Interviewer: The target is a DUF6794 domain-containing protein from a Methylobacteriaceae bacterium.

Target sequence: MMESEARFEIEELVEKLTPEDRKLLRDMSESELIQLHLGYGMWLRNQFRRGELPHLFKSCSARIRSEDRSFDAISTVAIREIWLHIRAAR

Starting nanobody: QVQLVESGGGLVQAGGSLRLSCAASGRSLRDYLVGWFRQAQGKEREFVATIDWSETYTYYTNSVKGRFTISRDDATNTVYLQMNSLKPEDTAIYYCAANKDERTIRVLKAEGYDYWGQGTQVTVSS

Structure prediction before any mutation:
């Protein structure tokens, strides 16, 4: 379970998606999430670099199981957590 | 506004190679998502490859993976598509496309791109 502040940041991100984009994400398989490294993932990494979404950043950083602590690795965790949130909120 | 011009298309025998160029003017492609699409006669425009300008990420449709390489040259504001081991089914008009909206989740879809070139014809003879 994510921290409540990180969950709130995810909720804000999801609220800004259109219903069509939420459906597209909800219908994606886990293996398809790599497609989001471009576009949305780029934007998310830039938010992290600017100090935006600090709670999501911290929560995802703590969940990394490898030695790779890059923004790429952190955004991979964040994308998956956003995707899980959308699927759970059906 | 960015303007995109494709070049490098032509007629080539199967197994051959071509290098397509997408030259941008008006604005730097830094911070743009840039992609290649293609449209065969009588078919819908389909995704080929894309590159995330700011972070060197690439993605390819399965039918071209291992044969095509997308790359960029910041000095000339140009994106390339190196096409090797060409097949007759690669015959199409190839379009360069770009989008500055970095929040898009529609990276593999034509509607995820705002700016388009005129296209360049690639014909692969058997």
């Amino acid at each position: 379970m994510m921290e409540s502040e990180a969950r709130f940041e995810i909720e804000e991100l999801v609220e800004k998606l259109t219903p069509e984009d939420r459906k597209l994400l909800r219908d994606m398989s886990e293996s398809e999430l790599i497609q989001l490294h471009l576009g949305y993932g780029m934007w998310l990494r830039n938010q992290f670099r600017r100090g935006e979404l600090p709670h999501l950043f911290k929560s995802c950083s703590a969940r990394i199981r490898s030695e790779d602590r890059s923004f790429d690795a952190i955004s991979t965790v964040a994308i998956r957590e956003i995707w899980l949130h959308i699927r759970a909120a059906r | 506004q960015v303007q995109l011009v494709e070049s490098g298309g032509g007629l080539v025998q199967a197994g051959g190679s071509l290098r397509l160029s997408c030259a941008a003017s008006g604005r730097s492609l830094r911070d743009y998502l840039v992609g290649w699409f293609r449209q065969a006669q009588g078919k819908e425009r389909e995704f080929v490859a894309t590159i995330d300008w700011s972070e060197t990420y690439t993605y390819y449709t399965n039918s071209v993976k291992g044969r095509f390489t997308i790359s960029r040259d910041d000095a000339t504001n140009t994106v390339y598509l190196q096409m090797n081991s060409l097949k007759p089914e690669d015959t199409a008009i190839y379009y360069c496309a770009a989008n500055k909206d970095e929040r898009t989740i529609r990276v593999l879809k034509a509607e995820g791109y705002d700016y388009w070139g005129q296209g360049t014809q690639v014909t692969v003879s058997s």

All structures and outcomes here are computed, not measured.

How would aspartate in place of the binder's Tyr59, in CDR2, change engagement with the target?

Designer: It is predicted to weaken engagement greatly. Tyr59 rests against target Gln35, and with aspartate the binder has no reliable pose. A short, charged side chain is probably a poor substitute for that broad ring. The starting design remains the baseline.

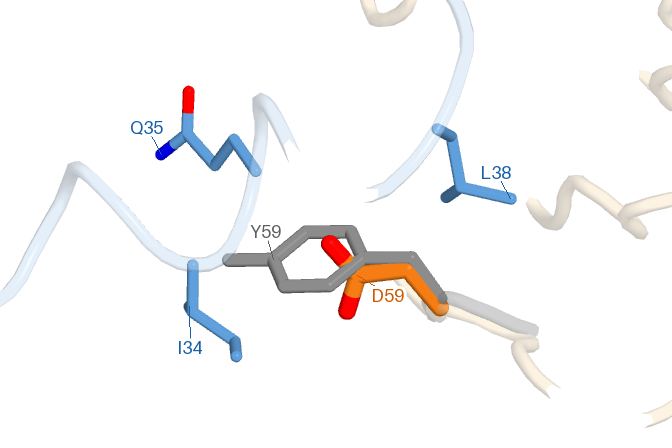
Aspartate in place of Tyr59 near target Ile34, Gln35 and Leu38, overlaid on the earlier pose, with the old side chain gray, the new orange and the target blue. The close-ups each come from a single predicted structure, whose polar contacts are dashed; a bond that most other predictions lack is treated as absent in the text.

Interviewer: Should I prioritize lysine in place of Tyr57 in CDR2, with valine in place of Ile105 in CDR3?

Designer: Yes, predicted binding rises, and this becomes the baseline. Lys57 trades tyrosine's hydrogen bond to target Asp72 for a salt bridge, though it stops packing against target His37 and Arg45 and sits near the latter's positive charge. The smaller Val105 keeps target Asp21, Leu36 and Tyr40 but loses Leu24. Binder Arg106 also gains a hydrogen bond to the backbone of target Glu20. Either change could be responsible.

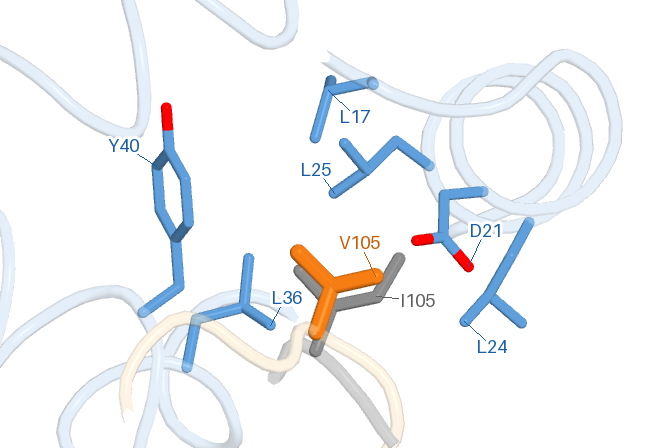
Valine in place of Ile105, with target Asp21, Leu24, Leu36 and Tyr40.

Interviewer: True or false: isoleucine in place of both Asp52 and Glu55, with aspartate in place of Glu102, strengthens binding.

Designer: False; modelled binding gets far weaker, with no dependable pose. In the baseline's CDR2, Asp52 touches target Leu38 and Met42, while Glu55 forms salt bridges with target Arg45 and Arg49. Glu102, in CDR3, lies against target Trp43. Isoleucine cannot pair with arginine, a plausible cost, but the three changes aren't separated.

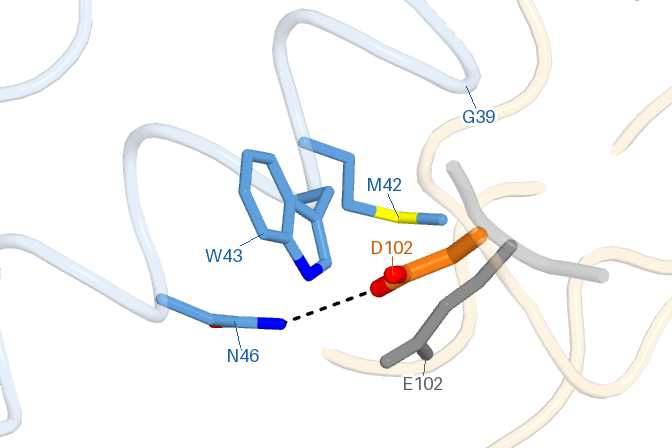
Aspartate in place of Glu102, with target Met42, Trp43 and Asn46.

Interviewer: Does the mutant with phenylalanine in place of Ile51 and aspartate in place of Tyr59 lose affinity?

Designer: Yes, a large loss is predicted, and the binder can't be placed with confidence. Ile51, in CDR2, only grazes target Leu38. Asp59 is already damaging alone, so this says little about the phenylalanine.

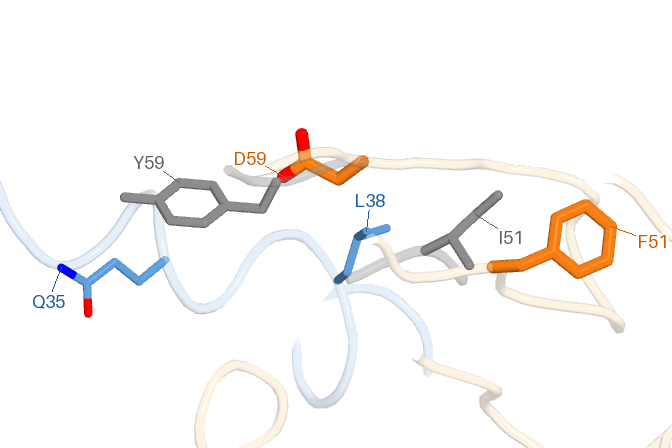
Aspartate in place of Tyr59 and phenylalanine in place of Ile51, with target Gln35 and Leu38.

Interviewer: Would threonine in place of Leu33 in CDR1, with aspartate in place of Glu102, be a step backward?

Designer: Yes, computed binding worsens sharply, and the pose becomes uncertain. Threonine offers less hydrophobic surface to target Leu38, and aspartate has less reach toward target Trp43. Both mutants containing Asp102 fare badly, but neither isolates it.

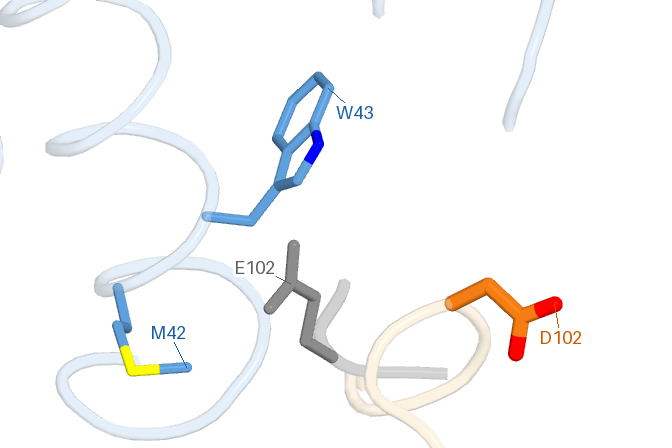
Aspartate in place of Glu102, overlaid on the earlier pose, with target Met42 and Trp43.

Interviewer: How would serine in place of Arg103, in CDR3, change engagement?

Designer: It weakens predicted engagement. Arginine lies against target Trp43, while serine touches both Trp43 and Tyr40, and binder Val105 gains target Leu25. The contacts don't explain the decline.

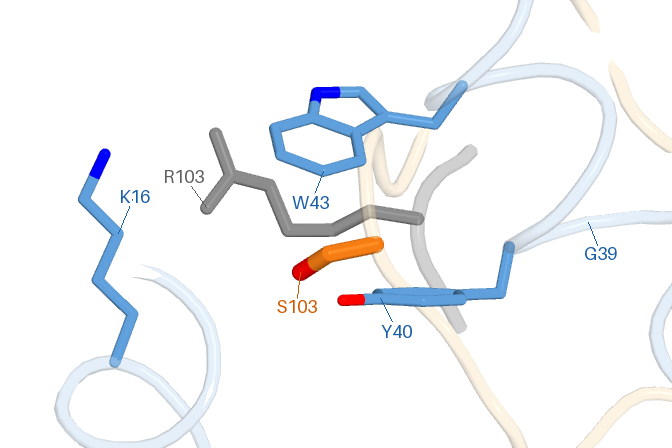
Serine in place of Arg103, with target Lys16, Tyr40 and Trp43.

Interviewer: Should I prioritize tyrosine in place of Lys57, asparagine in place of Thr104 and valine in place of Leu108?

Designer: Yes, expected binding rises greatly, and all three enter the baseline. The restored Tyr57 regains target His37 and the hydrogen bond to Asp72, and removes a positive charge near target Arg45. In CDR3, Asn104 keeps the backbone hydrogen bond with target Tyr40, and Val108 still meets target Gln35. Binder Tyr59 adds contact with target Ile34 and a hydrogen bond to Gln35, while Val105 reaches target Leu25. The earlier gain may therefore have come from Val105 rather than lysine, though no mutant proves it.

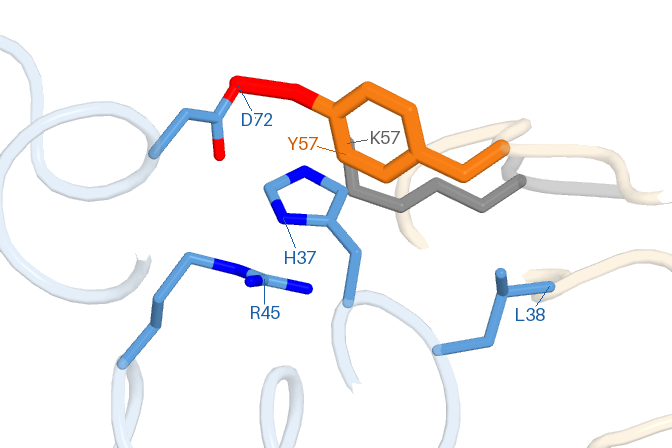
Tyrosine in place of Lys57, with target His37, Leu38, Arg45 and Asp72.

Interviewer: True or false: threonine in place of Ser54, phenylalanine in place of Tyr57 and leucine in place of Tyr59 strengthen binding.

Designer: False; predicted binding is essentially unchanged, so the baseline stays. Phe57 and Leu59 preserve the packing but lose the hydrogen bonds to target Asp72 and Gln35. Thr54, also in CDR2, settles against target Met42, which serine hardly reaches. Packing may matter more than the tyrosine hydroxyls, unless the new contact offsets their loss.

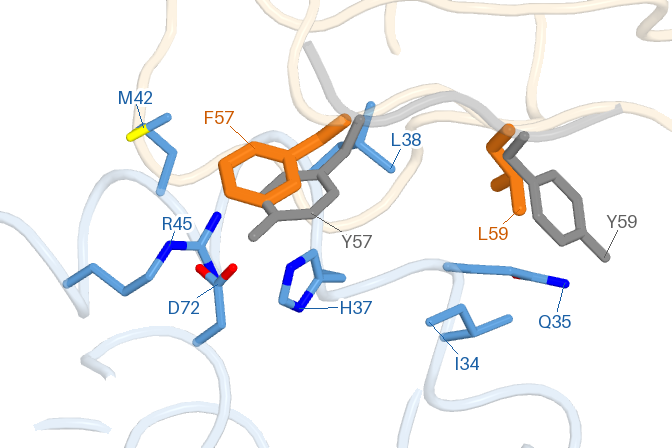
Phenylalanine in place of Tyr57 and leucine in place of Tyr59, with target Ile34, Gln35, His37, Leu38 and Asp72.

Interviewer: Does the mutant with alanine in place of Trp53, in CDR2, lose affinity?

Designer: No, it gains predicted affinity and becomes the baseline. Tryptophan makes no consistent target contact, whereas alanine sits against target Met42. Removing the bulky ring may let the loop fit more comfortably.

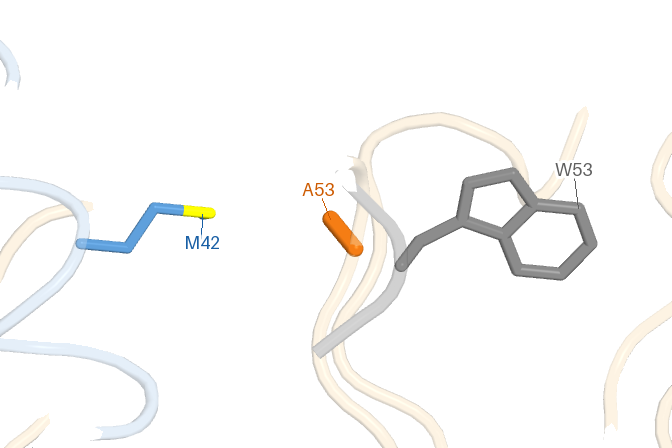
Alanine in place of Trp53, with target Met42.

Interviewer: Would tyrosine in place of Asp52, with phenylalanine in place of Val108, be a step backward?

Designer: Yes, modelled binding is much worse. Tyr52 keeps target Met42 but loses Leu38, while Phe108 still meets target Gln35. Binder Ala53 also leaves target Met42, and Glu55 loses both salt bridges. The losses cluster in CDR2, suggesting that a ring at 52 displaces the loop, though Phe108 may contribute.

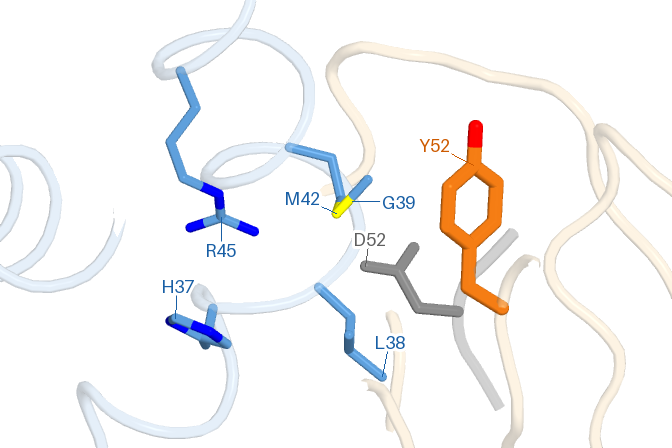
Tyrosine in place of Asp52, with target Leu38, Gly39, Met42 and Arg45.

Interviewer: How would aspartate in place of Glu111, in CDR3, change engagement?

Designer: Computed engagement stays about the same, and the change isn't kept. Neither acid makes lasting contact with the target. Binder Arg106 picks up packing against target Glu20, without evident benefit.

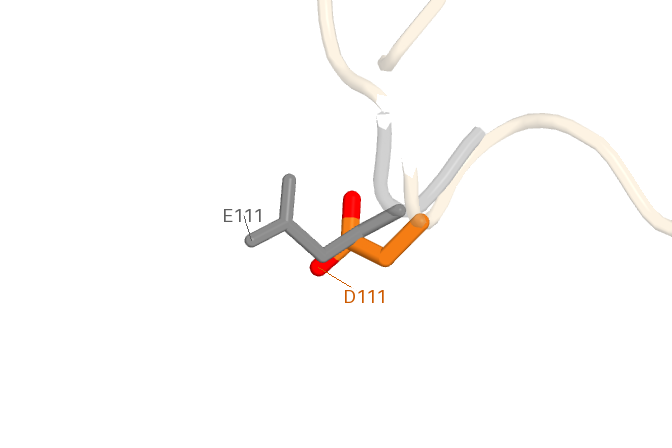
Aspartate in place of Glu111, with no target residue near enough to show.

Interviewer: Should I prioritize leucine in place of Ala53?

Designer: There's no particular reason to; predicted binding is about level, so alanine stays. Leucine loses target Met42, but binder Ser54 picks it up. Asp52 gains a hydrogen bond to the backbone of target Gly39, and Tyr59 touches target Leu38. The neighbours seem to compensate.

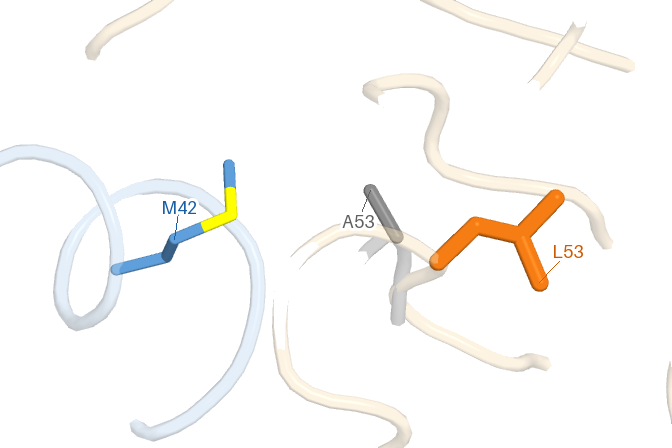
Leucine in place of Ala53, with target Met42.

Interviewer: True or false: leucine in place of Glu102, tyrosine in place of Asn104 and tryptophan in place of Val105 strengthen binding.

Designer: False; expected binding is far weaker, and no convincing pose emerges. In the baseline, Glu102 meets target Trp43, Asn104 bonds to the backbone of target Tyr40, and Val105 nestles among target Asp21, Leu25, Leu36 and Tyr40. Tryptophan may overfill a site that accepts valine or isoleucine, but the other changes could also disrupt CDR3.

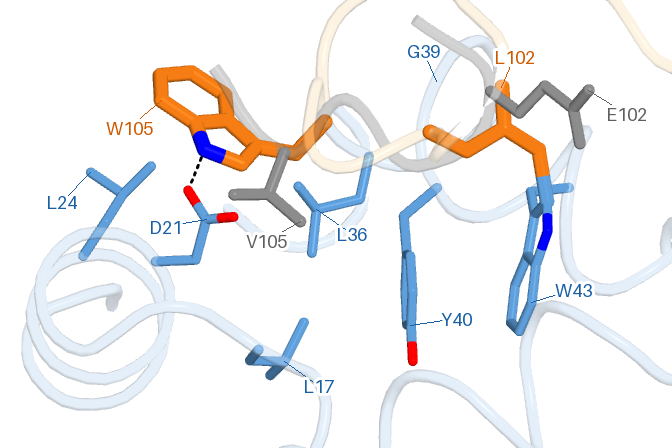
Tryptophan in place of Val105 and leucine in place of Glu102, with target Asp21, Leu36, Tyr40 and Trp43.

Interviewer: Does the mutant with tyrosine in place of Ser54 and serine in place of Asn99 lose affinity?

Designer: No, modelled affinity rises, and both join the baseline. Tyr54 lies against target Met42 as Ala53 gives up that contact, and Asp52 gains the hydrogen bond to the backbone of target Gly39. Position 99, in CDR3, has no stable target contact either way. Aromatic rings pair well with methionine, making Tyr54 the likelier cause, but Ser99 could act indirectly.

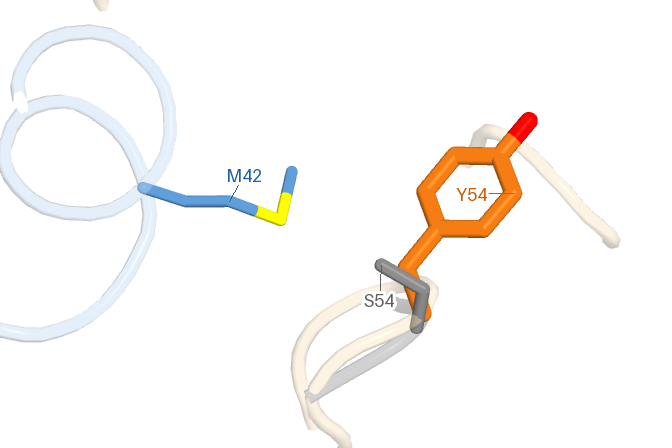
Tyrosine in place of Ser54, with target Met42.

Interviewer: Would phenylalanine in place of Leu33 be a step backward?

Designer: Yes, predicted binding worsens greatly. Leucine touches target Leu38, while phenylalanine meets target Met42 instead. Since this is the only change, hydrophobicity alone appears insufficient here, and leucine's shape probably matters.

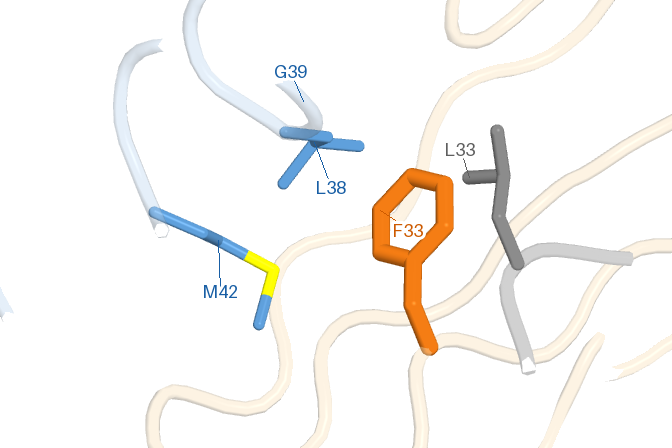
Phenylalanine in place of Leu33, with target Leu38, Gly39 and Met42.

Interviewer: How would glycine in place of Glu55, with lysine in place of Val108, change engagement?

Designer: It greatly weakens computed engagement. Glycine forfeits the salt bridges to target Arg45 and Arg49, while Lys108 still touches target Gln35. The hydrogen bonds to the backbones of target Gly39 and Glu20 also disappear. New contacts from binder Thr50 to target Leu38 and binder Tyr57 to target Arg45 don't make up the difference. Lost charge pairing is a likely cause, though lysine may share the blame.

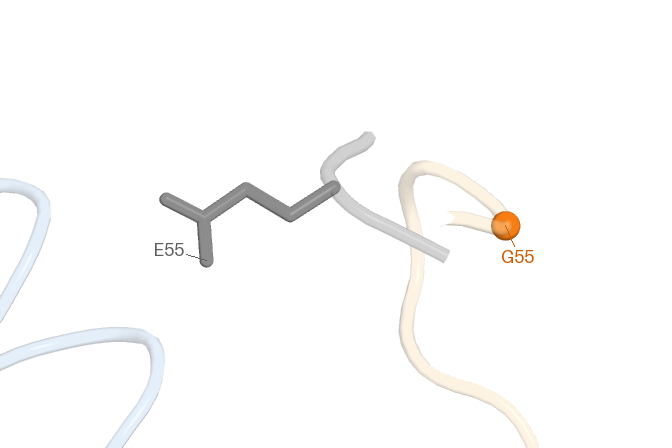
Glycine in place of Glu55, with the old binder overlaid on the new pose and no target residue near enough to show.

Interviewer: Should I prioritize alanine in place of Asp52, with serine in place of Asn104?

Designer: No, expected binding falls steeply. Ala52 keeps target Leu38 but loses Met42 and the hydrogen bond to Gly39, whereas Ser104 preserves its backbone bond. Binder Ala53 and Glu55 gain target Met42, but Glu55, Arg103 and Arg106 lose target Arg49, Tyr40 and Leu24, respectively. Every mutant replacing Asp52 fares badly, suggesting it helps seat the binder, though it never changes alone.

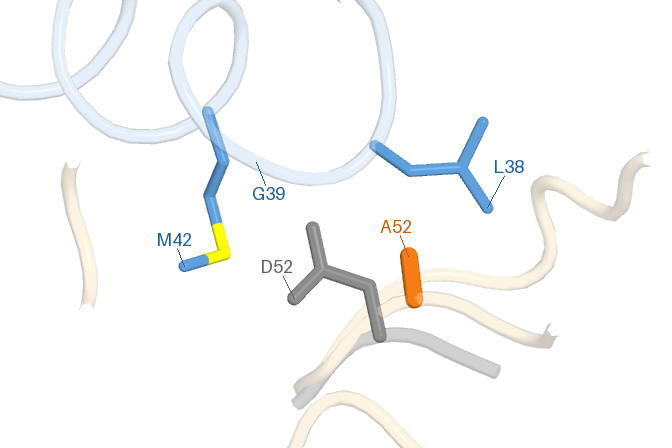
Alanine in place of Asp52, with target Leu38, Gly39 and Met42.

Interviewer: True or false: proline in place of Ala53, with arginine in place of Thr58, strengthens binding.

Designer: False; predicted binding gets much weaker. Proline makes fuller contact with target Met42, and either residue at 58 only brushes target Leu38, so the contacts don't account for it. Proline's rigid backbone or arginine's charge might disturb CDR2.

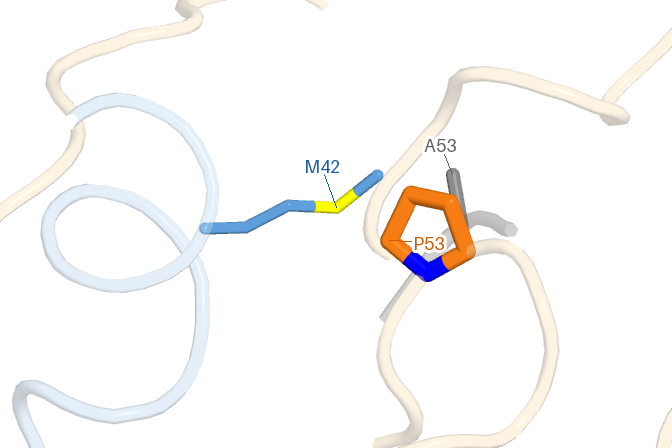
Proline in place of Ala53, with target Met42.

Interviewer: Which design comes out best overall?

Designer: The baseline carrying Ala53, Tyr54, Ser99, Asn104, Val105 and Val108, with the original Tyr57 restored. It is predicted to bind far better than the start, with a confidently modelled interface.

Final sequence: QVQLVESGGGLVQAGGSLRLSCAASGRSLRDYLVGWFRQAQGKEREFVATIDAYETYTYYTNSVKGRFTISRDDATNTVYLQMNSLKPEDTAIYYCAASKDERNVRVVKAEGYDYWGQGTQVTVSS

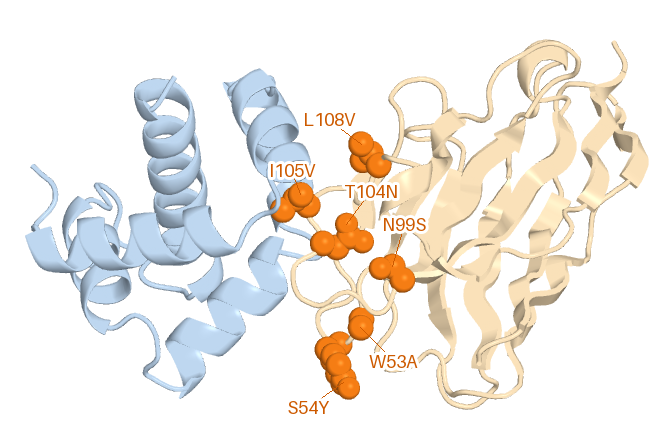
The final complex, with the target pale blue, the binder pale orange and side chains that differ from the start as orange spheres.

Interviewer: What does this target want from a binder?

Designer: The predictions favor surrounding target Leu38 with binder Leu33, Asp52, Tyr57 and Val107. They favor two acids in CDR2: Asp52 to bond with the backbone of target Gly39, and Glu55 to pair with target Arg45 and Arg49. Near target Met42, alanine or leucine suits binder position 53, and tyrosine appears to suit 54. Position 57 seems best aromatic, and 59 apparently needs a sizeable uncharged side chain against target Gln35.

In CDR3, they favor Arg103 against target Tyr40 and Trp43, a backbone hydrogen bond from 104 to target Tyr40, compact hydrophobic residues at 105 and 108, and Arg106 paired with target Asp21. Arg106 and Val107 never change, so their roles rest on contacts alone.

They argue most directly against Asp59, Phe33, Ser103 and Trp53 in the binder. Less certainly, because those changes come in combinations, they discourage replacing Asp52, Glu55 or Glu102, crowding 104 and 105 with large rings, or putting proline at 53.